Design review: a minibinder against a DUF2147 domain-containing protein

The target is a DUF2147 domain-containing protein from Beijerinckiaceae.

Target sequence: MKRFLISTLAVLALGGIAHADPIGEWRVADGSATVQIKKCGSGICGFVASTKDAPGKDVKNPDPAKRNRSVLGIEVLISLKPNGDNIWSGYVYNAEEGQIYTATVSLAGQGVLRIDGCVPNGGICGHETWTRIK

Starting binder sequence: SEFERNAAKLRKKFEKLYPRLSDDDRKELIEKIEKVIYDALKNPKPGGHFGAMAKIHRVLTKMEKKLEKKEAAQ

In silico complex, binder last:
């Protein structure tokens, strides 16, 4: 009897400050940039919000018309659609390499975002984690 | 591990493709793969194995398409 009452009060106190929402600003794995995640249609998308050093240009982009644009404000998490509890699937753009990967983004705890990426039509996959700033 | 799974997939793709290539294309393939590895070792990145392995996959895929064009032209 006494054990149940303690658990009930603790759960109510913690439930008001959940950060299960991916919306916010996130620092990428190597610390070189931050990404603003926001709602986009039924899903989410992410844009470069800041860079550690002076921002370069998107020089590796496969579209020549986009190569002179600043990396600030470019979309790097693309068309992420809900695909389970705290899971979204879509694409990630790596401006350093000029490559698009298939992506699964999962919220792992309050301030950790896991990005799983794969080469399109290939089995070559990797992952990294981003940490919430805001 | 992801590294071991990725490496096994790249090895399998290489082993299927390499015997079908001309001597000139084999040399080109090896040189391009060696350049990817050299560049990755020169500028290592956190979690950096994925980037290099993704590039090797692209090199293999482009060579495979080159071979398919040659075979279709015969």
């Amino acid at each position: 009897m006494k054990r149940f009452l303690i658990s009930t009060l603790a759960v109510l106190a913690l439930g008001g400050i959940a950060h299960a929402d991916p919306i916010g600003e996130w620092r990428v794995a190597d610390g070189s940039a931050t990404v603003q995640i926001k709602k986009c249609g039924s899903g989410i998308c992410g844009f470069v919000a800041s860079t550690k050093d002076a921002p370069g240009k998107d020089v590796k982009n496969p579209d020549p018309a986009k190569r002179n644009r600043s990396v600030l404000g470019i979309e790097v998490l693309i068309s992420l659609k809900p695909n389970g509890d705290n899971i979204w699937s879509g694409y990630v753009y790596n401006a350093e390499e000029g490559q698009i990967y298939t992506a699964t983004v999962s919220l792992a705890g309050q301030g950790v975002l896991r990005i799983d990426g794969c080469v399109p039509n290939g089995g070559i996959c990797g992952h990294e984690t981003w940490t919430r700033i805001k | 591990s992801e590294f071991e799974r990725n490496a096994a997939k790249l090895r399998k793709k290489f082993e299927k493709l390499y015997p079908r290539l001309s001597d000139d294309d084999r040399k080109e393939l090896i040189e391009k793969i060696e350049k990817v590895i050299y560049d990755a070792l020169k500028n290592p990145k956190p979690g950096g194995h994925f980037g290099a392995m993704a590039k090797i996959h692209r090199v293999l895929t482009k060579m495979e398409k080159k071979l398919e064009k040659k075979e279709a032209a015969q």

All structures and binding changes described here are computed predictions, and none is confirmed by measurement.

1. The E2Q+A54Q candidate will presumably bind far more weakly than the starting design, which remains the current lead. In that design, binder Glu2 on helix 1 hydrogen-bonds to target His127, while binder Ala54 on helix 3 rests against target Tyr101. Glutamine removes a negative charge near target Asp116, but the candidate cannot be placed reliably on the target, so the cause of the loss is unclear.

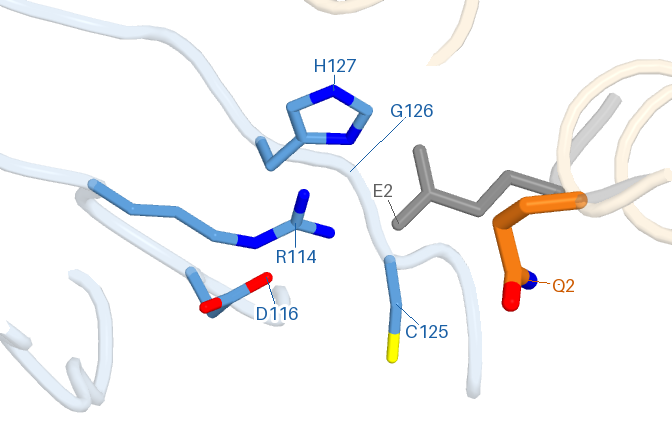
E2Q beside target Asp116, Gly126 and His127, with the old side chain gray, the new one orange and target residues blue. These views use one predicted model apiece and draw its polar contacts as dashes; the description keeps to bonds found in a majority of the models.

2. With E2V+M53L, the binder is expected to bind far less tightly. Valine cannot make binder Glu2's side-chain hydrogen bond to target His127, while binder Met53 on helix 3 only grazes target Ile124 to begin with. That makes position 2 the likelier cause, though there is no dependable pose to check.

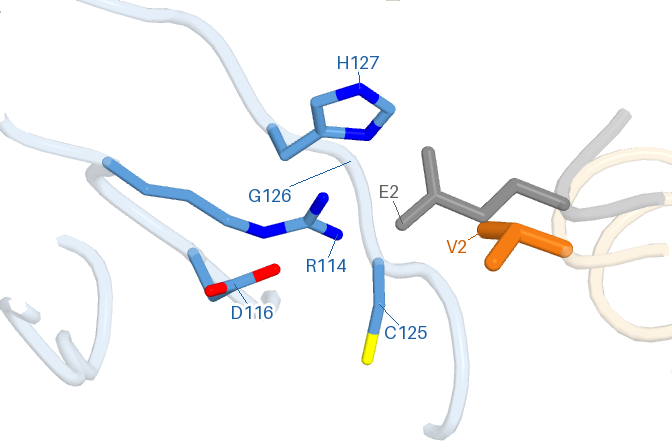
E2V, overlaid on the earlier design's pose, with target Asp116, Gly126 and His127.

3. For G51L+M53F, the prediction is improved binding, and this candidate becomes the current lead. On helix 3, binder Gly51 has no lasting contact, whereas leucine just reaches target Asn94 and Tyr101. Phenylalanine at 53 brushes target Ile124 as methionine does, and binder Phe50 gains packing against target Gly117. The pair may seat the helix more snugly, but neither edit can be credited alone.

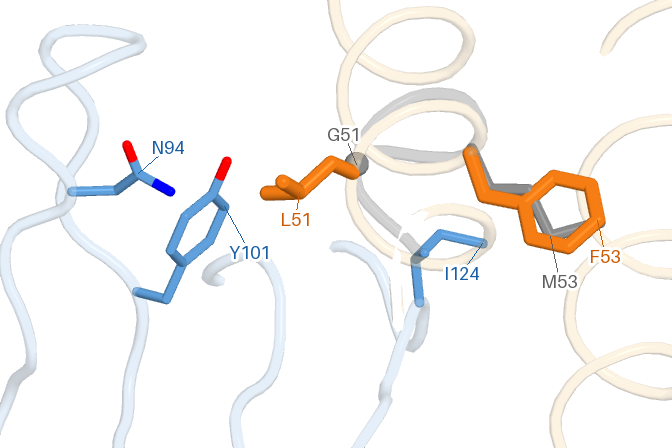
G51L+M53F with target Asn94, Tyr101 and Ile124.

4. When D24A+K45R goes into the binder, predicted affinity roughly holds, and the current lead stays. Binder position 24 on helix 2 has no steady contact either way. In the binder's loop, Arg45 keeps the salt bridge that lysine makes to target Glu96, suggesting that either positive side chain serves.

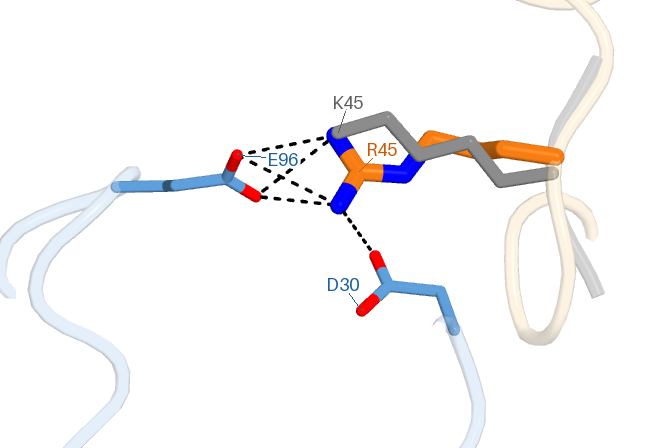
K45R with target Asp30 and Glu96.

5. If E2D+K9E goes ahead, the current lead is predicted to remain the better binder. The shorter Asp2 loses the hydrogen bond to target His127, probably for lack of reach. Further along helix 1, binder Lys9 donates a hydrogen bond to the backbone of target Gly123; glutamate instead lies against target Gly123 and Ile124. Binder His57 also loses contact with target Gly122.

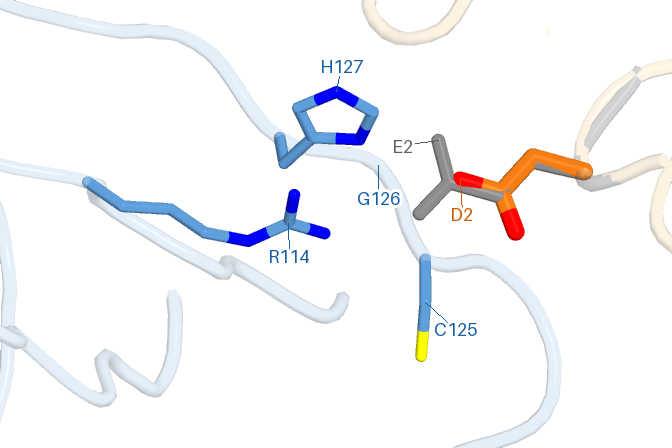
E2D with target Cys125, Gly126 and His127.

6. Introduced into this binder, F50I+R58Y is a large setback for predicted binding. On helix 3, binder Phe50 nestles among target Tyr101, Gly117, Cys118, Ile124, Cys125 and Gly126, and binder Arg58 leans on target Gln99. Branched isoleucine may cover that glycine-rich patch less well than a flat ring, but the candidate yields no trustworthy pose.

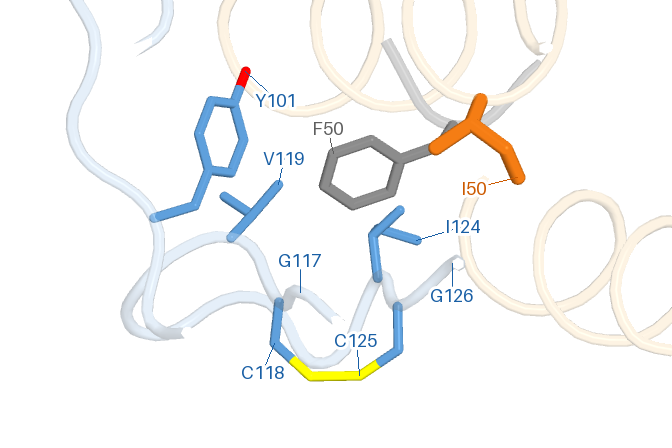
F50I with target Tyr101, Gly117, Cys118, Ile124 and Cys125.

7. The K55L+R58Y candidate is predicted to show much weaker binding than the current lead. Binder Leu55 on helix 3 still touches target Glu97 but loses lysine's salt bridge to it, and binder Tyr58 lies against target Gln99 as arginine does. Since the packing survives, removing two positive charges near an acidic target loop is a plausible cause.

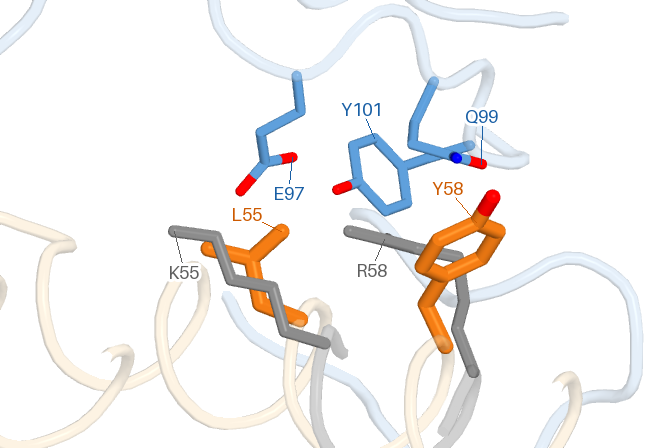
K55L+R58Y with target Glu97, Gln99 and Tyr101.

8. With K9I+K45R+H57Y, the binder is expected to bind more tightly, and all three edits enter the current lead. Binder Ile9 trades lysine's backbone hydrogen bond for packing against target Gly123 and Ile124. Binder Tyr57 on helix 3 covers target Val119, Gly122 and Ile124, as histidine does, with a larger ring. Binder Arg45 keeps the bridge to target Glu96, while binder Lys55 loses its bridge to target Glu97. Better coverage of the nonpolar target loop may explain the gain, since K45R looks neutral in candidate 4.

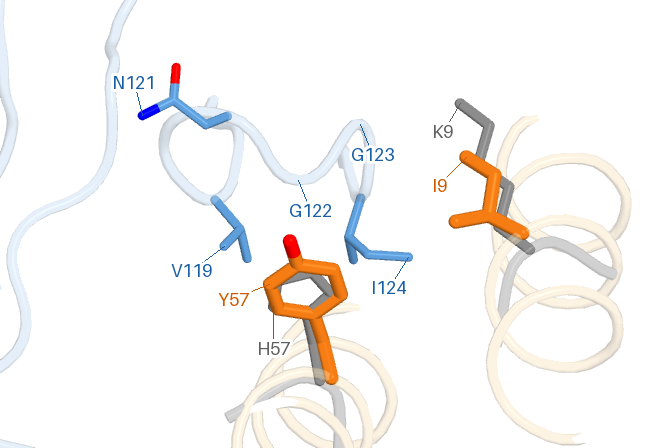
K9I+H57Y with target Val119, Gly122, Gly123 and Ile124.

9. For F50Y+Y57Q, the computed call is greatly weakened binding. Of Phe50's broad contacts, binder Tyr50 keeps only target Gly126, and binder Gln57 loses target Val119. Binder Lys55 regains its bridge to target Glu97, which apparently cannot make up for the lost aromatic packing.

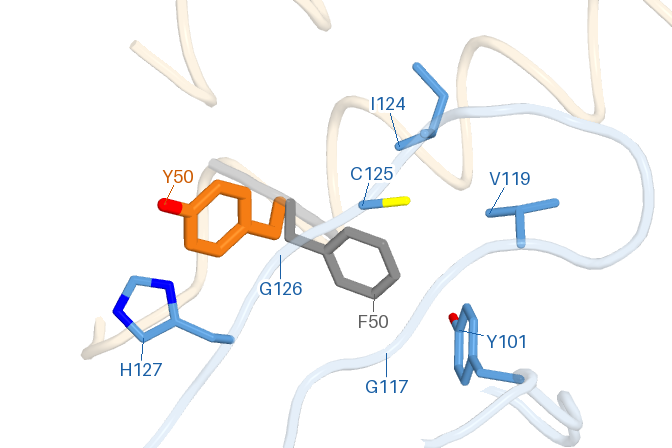
F50Y with target Tyr101, Gly117, Ile124 and Gly126.

10. When you put I9V+Y57R+R58D into the binder, modelled affinity falls sharply. In the current lead, Arg58 bridges to target Glu97, rests on target Gln99 and hydrogen-bonds to target Tyr101; the short, negative aspartate does none of this. Binder Val9 loses target Gly123, and binder Arg57 exchanges contact with target Gly122 for a hydrogen bond to the backbone of target Pro120. Binder Ala54 also leaves target Tyr101, so several losses may contribute.

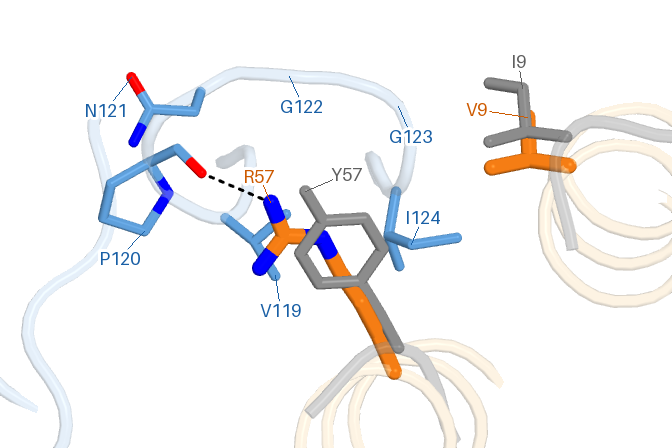
I9V+Y57R with target Val119, Pro120, Gly122, Gly123 and Ile124.

11. If E2R+R45L+R58W goes ahead, the current lead is expected to be by far the better binder. Binder Arg2 keeps a hydrogen bond to target His127 but swaps one like-charged neighbour, target Asp116, for another, target Arg114. Binder Leu45 gives up the bridge to target Glu96. Binder Trp58 spreads over target Gln99, Val119 and Pro120 without arginine's polar links, so added packing seems a poor substitute for charge pairing here.

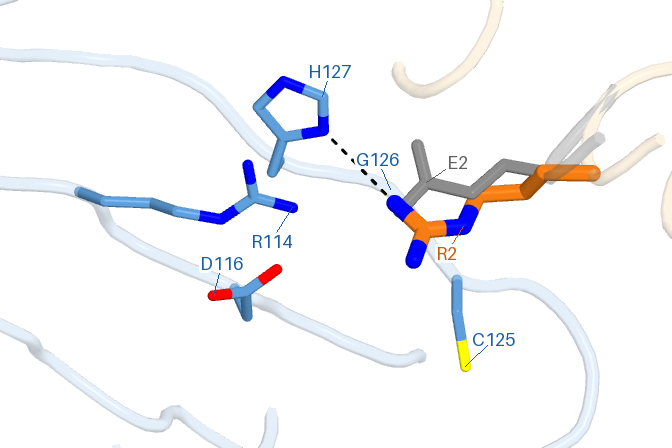
E2R with target Arg114, Asp116 and His127.

12. Introduced into the current lead, F53V+R58G is a major predicted setback for binding. Binder Val53 sits more firmly on target Ile124 than phenylalanine does, but Gly58 loses all of arginine's contacts and may loosen the helix. Binder Phe50 also parts from target Gly117, and binder Ala54 from target Tyr101.

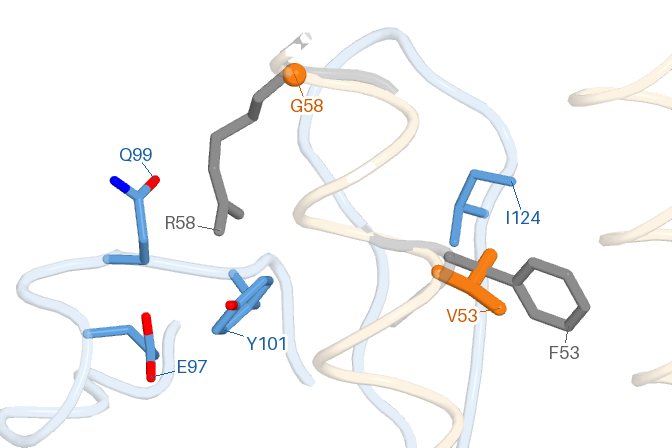
F53V+R58G with target Glu97, Gln99, Tyr101 and Ile124.

13. The F50H+A54P+K55Q candidate will presumably bind far more weakly than the current lead. No reliable pose emerges, so any explanation rests on chemistry. Histidine puts a smaller, polar ring in binder Phe50's largely nonpolar site, and proline may distort helix 3 where Ala54 meets target Tyr101. Binder Lys55, only skimming target Glu97, has little contact to lose.

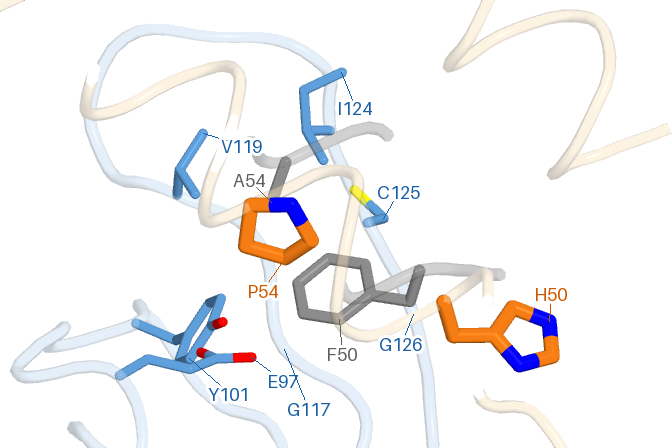
F50H+A54P with target Tyr101, Gly117, Ile124 and Cys125.

14. With A54E+V59T, the binder is expected to bind less tightly. Binder Glu54 keeps alanine's packing on target Tyr101, adds a hydrogen bond to it and reaches target Val119. However, binder Arg58 loses its own hydrogen bond to that tyrosine, and binder Phe50 loses target Gly117. Binder position 59 has no steady contact either way, so the larger residue at 54 may be disturbing its neighbours.

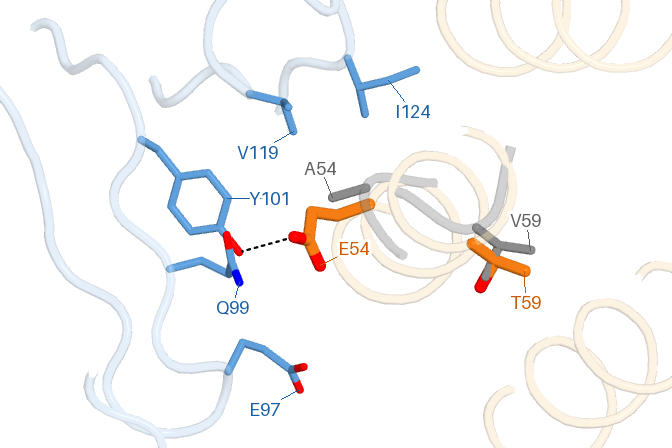
A54E+V59T with target Glu97, Tyr101 and Val119.

15. For H49D+F53H, the prediction is improved binding, and both edits join the current lead. Binder position 49 on helix 3 makes no lasting contact before or after, and binder His53 grazes target Ile124 just as phenylalanine does. The contacts do not explain this gain.

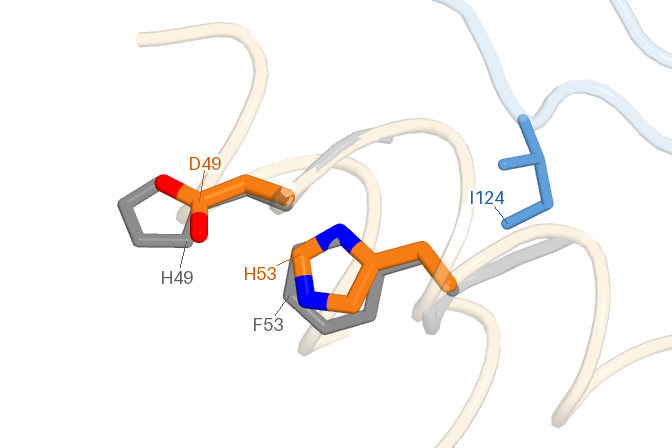
H49D+F53H with target Ile124.

16. When F50Y+R58K goes into the binder, predicted affinity drops steeply. This time binder Tyr50 keeps most of phenylalanine's packing, losing target Cys118 but hydrogen-bonding to the backbone of target Gly117. Binder Lys58 hardly reaches target Glu97 and Gln99 and loses target Tyr101, although binder Lys55 recovers its salt bridge. Positive charge alone may be insufficient at 58, but a cost from the tyrosine cannot be excluded.

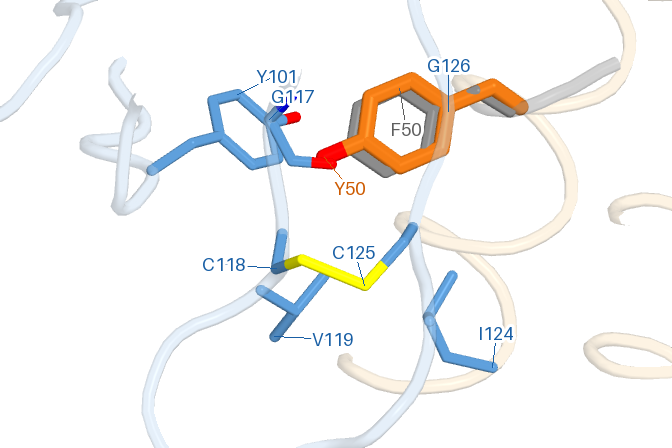
F50Y with target Tyr101, Gly117, Cys118 and Cys125.

17. If E2R+L10K goes ahead, the current lead is predicted to remain much the stronger binder. Binder Leu10 on helix 1 lies against target Ile124, a nonpolar partner ill suited to lysine, and binder Arg2 may again be repelled by target Arg114. Both explanations are tentative because the candidate's placement is uncertain.

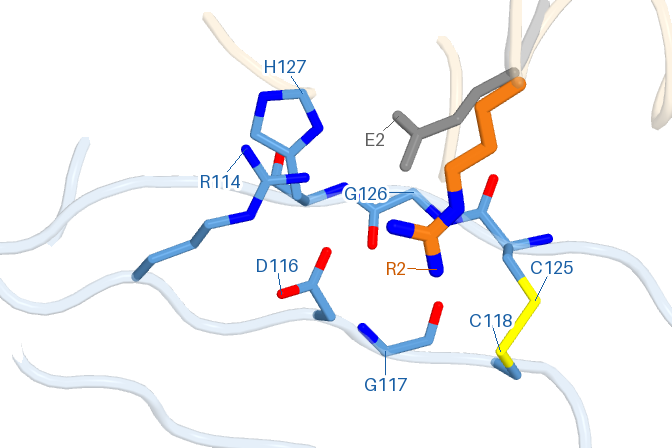
E2R, overlaid on the earlier design's pose, with target Arg114, Asp116 and His127.

18. Introduced into this binder, F50I+K55Y is a large setback for computed binding. Binder Ile50 retains only target Cys125 and Gly126 from the patch that phenylalanine covers, while binder Tyr55, like lysine, merely brushes target Glu97. Binder Arg58 gains a hydrogen bond to target Gln99 but loses its links to target Glu97 and Tyr101, suggesting that the disturbance spreads along the helix.

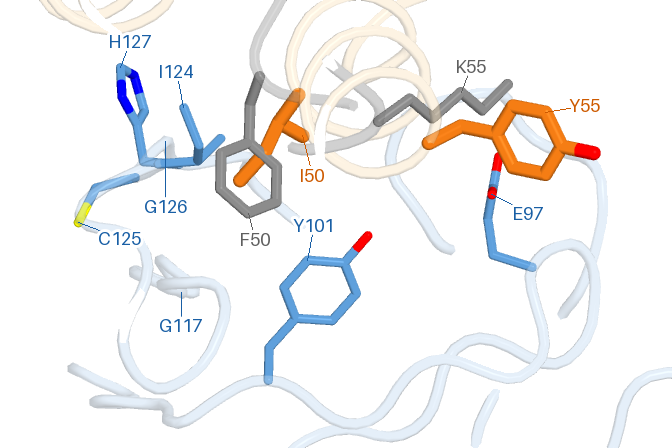
F50I+K55Y with target Glu97, Tyr101, Cys125 and Gly126.

The best design overall is candidate 15, which carries K9I+K45R+H49D+G51L+M53H+H57Y relative to the start. It is predicted to bind far better than the starting design, and its interface is modelled with confidence.

Final binder sequence: SEFERNAAILRKKFEKLYPRLSDDDRKELIEKIEKVIYDALKNPRPGGDFLAHAKIYRVLTKMEKKLEKKEAAQ

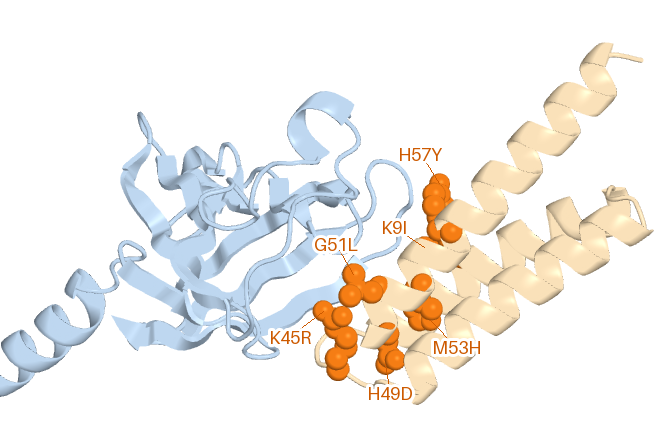
The whole final complex, with the target pale blue, the binder pale orange and side chains that differ from the start shown as orange spheres.

The predictions favor nonpolar coverage of the target surface around Tyr101 and Ile124. On the binder, that means phenylalanine at 50, leucine at 51, a small alanine at 54 and tyrosine at 57, with Ile9 and Leu10 closing in from helix 1.

Around this core, they favor polar side chains with enough reach. Binder Arg58 links target Glu97 and Tyr101, and binder Arg45 pairs with target Asp30 and Glu96. Binder Glu2 hydrogen-bonds to target His127, and the unedited binder Asn6 to the backbone of target Cys125. Binder Asp49 and His53 are favored together, without a clear structural reason.

The predictions argue against replacing binder Glu2, Phe50 or Arg58, even conservatively, and against enlarging Ala54, charging Leu10 or giving up the ring at 57. Every candidate combines edits, so these preferences are inferred from patterns rather than isolated effects.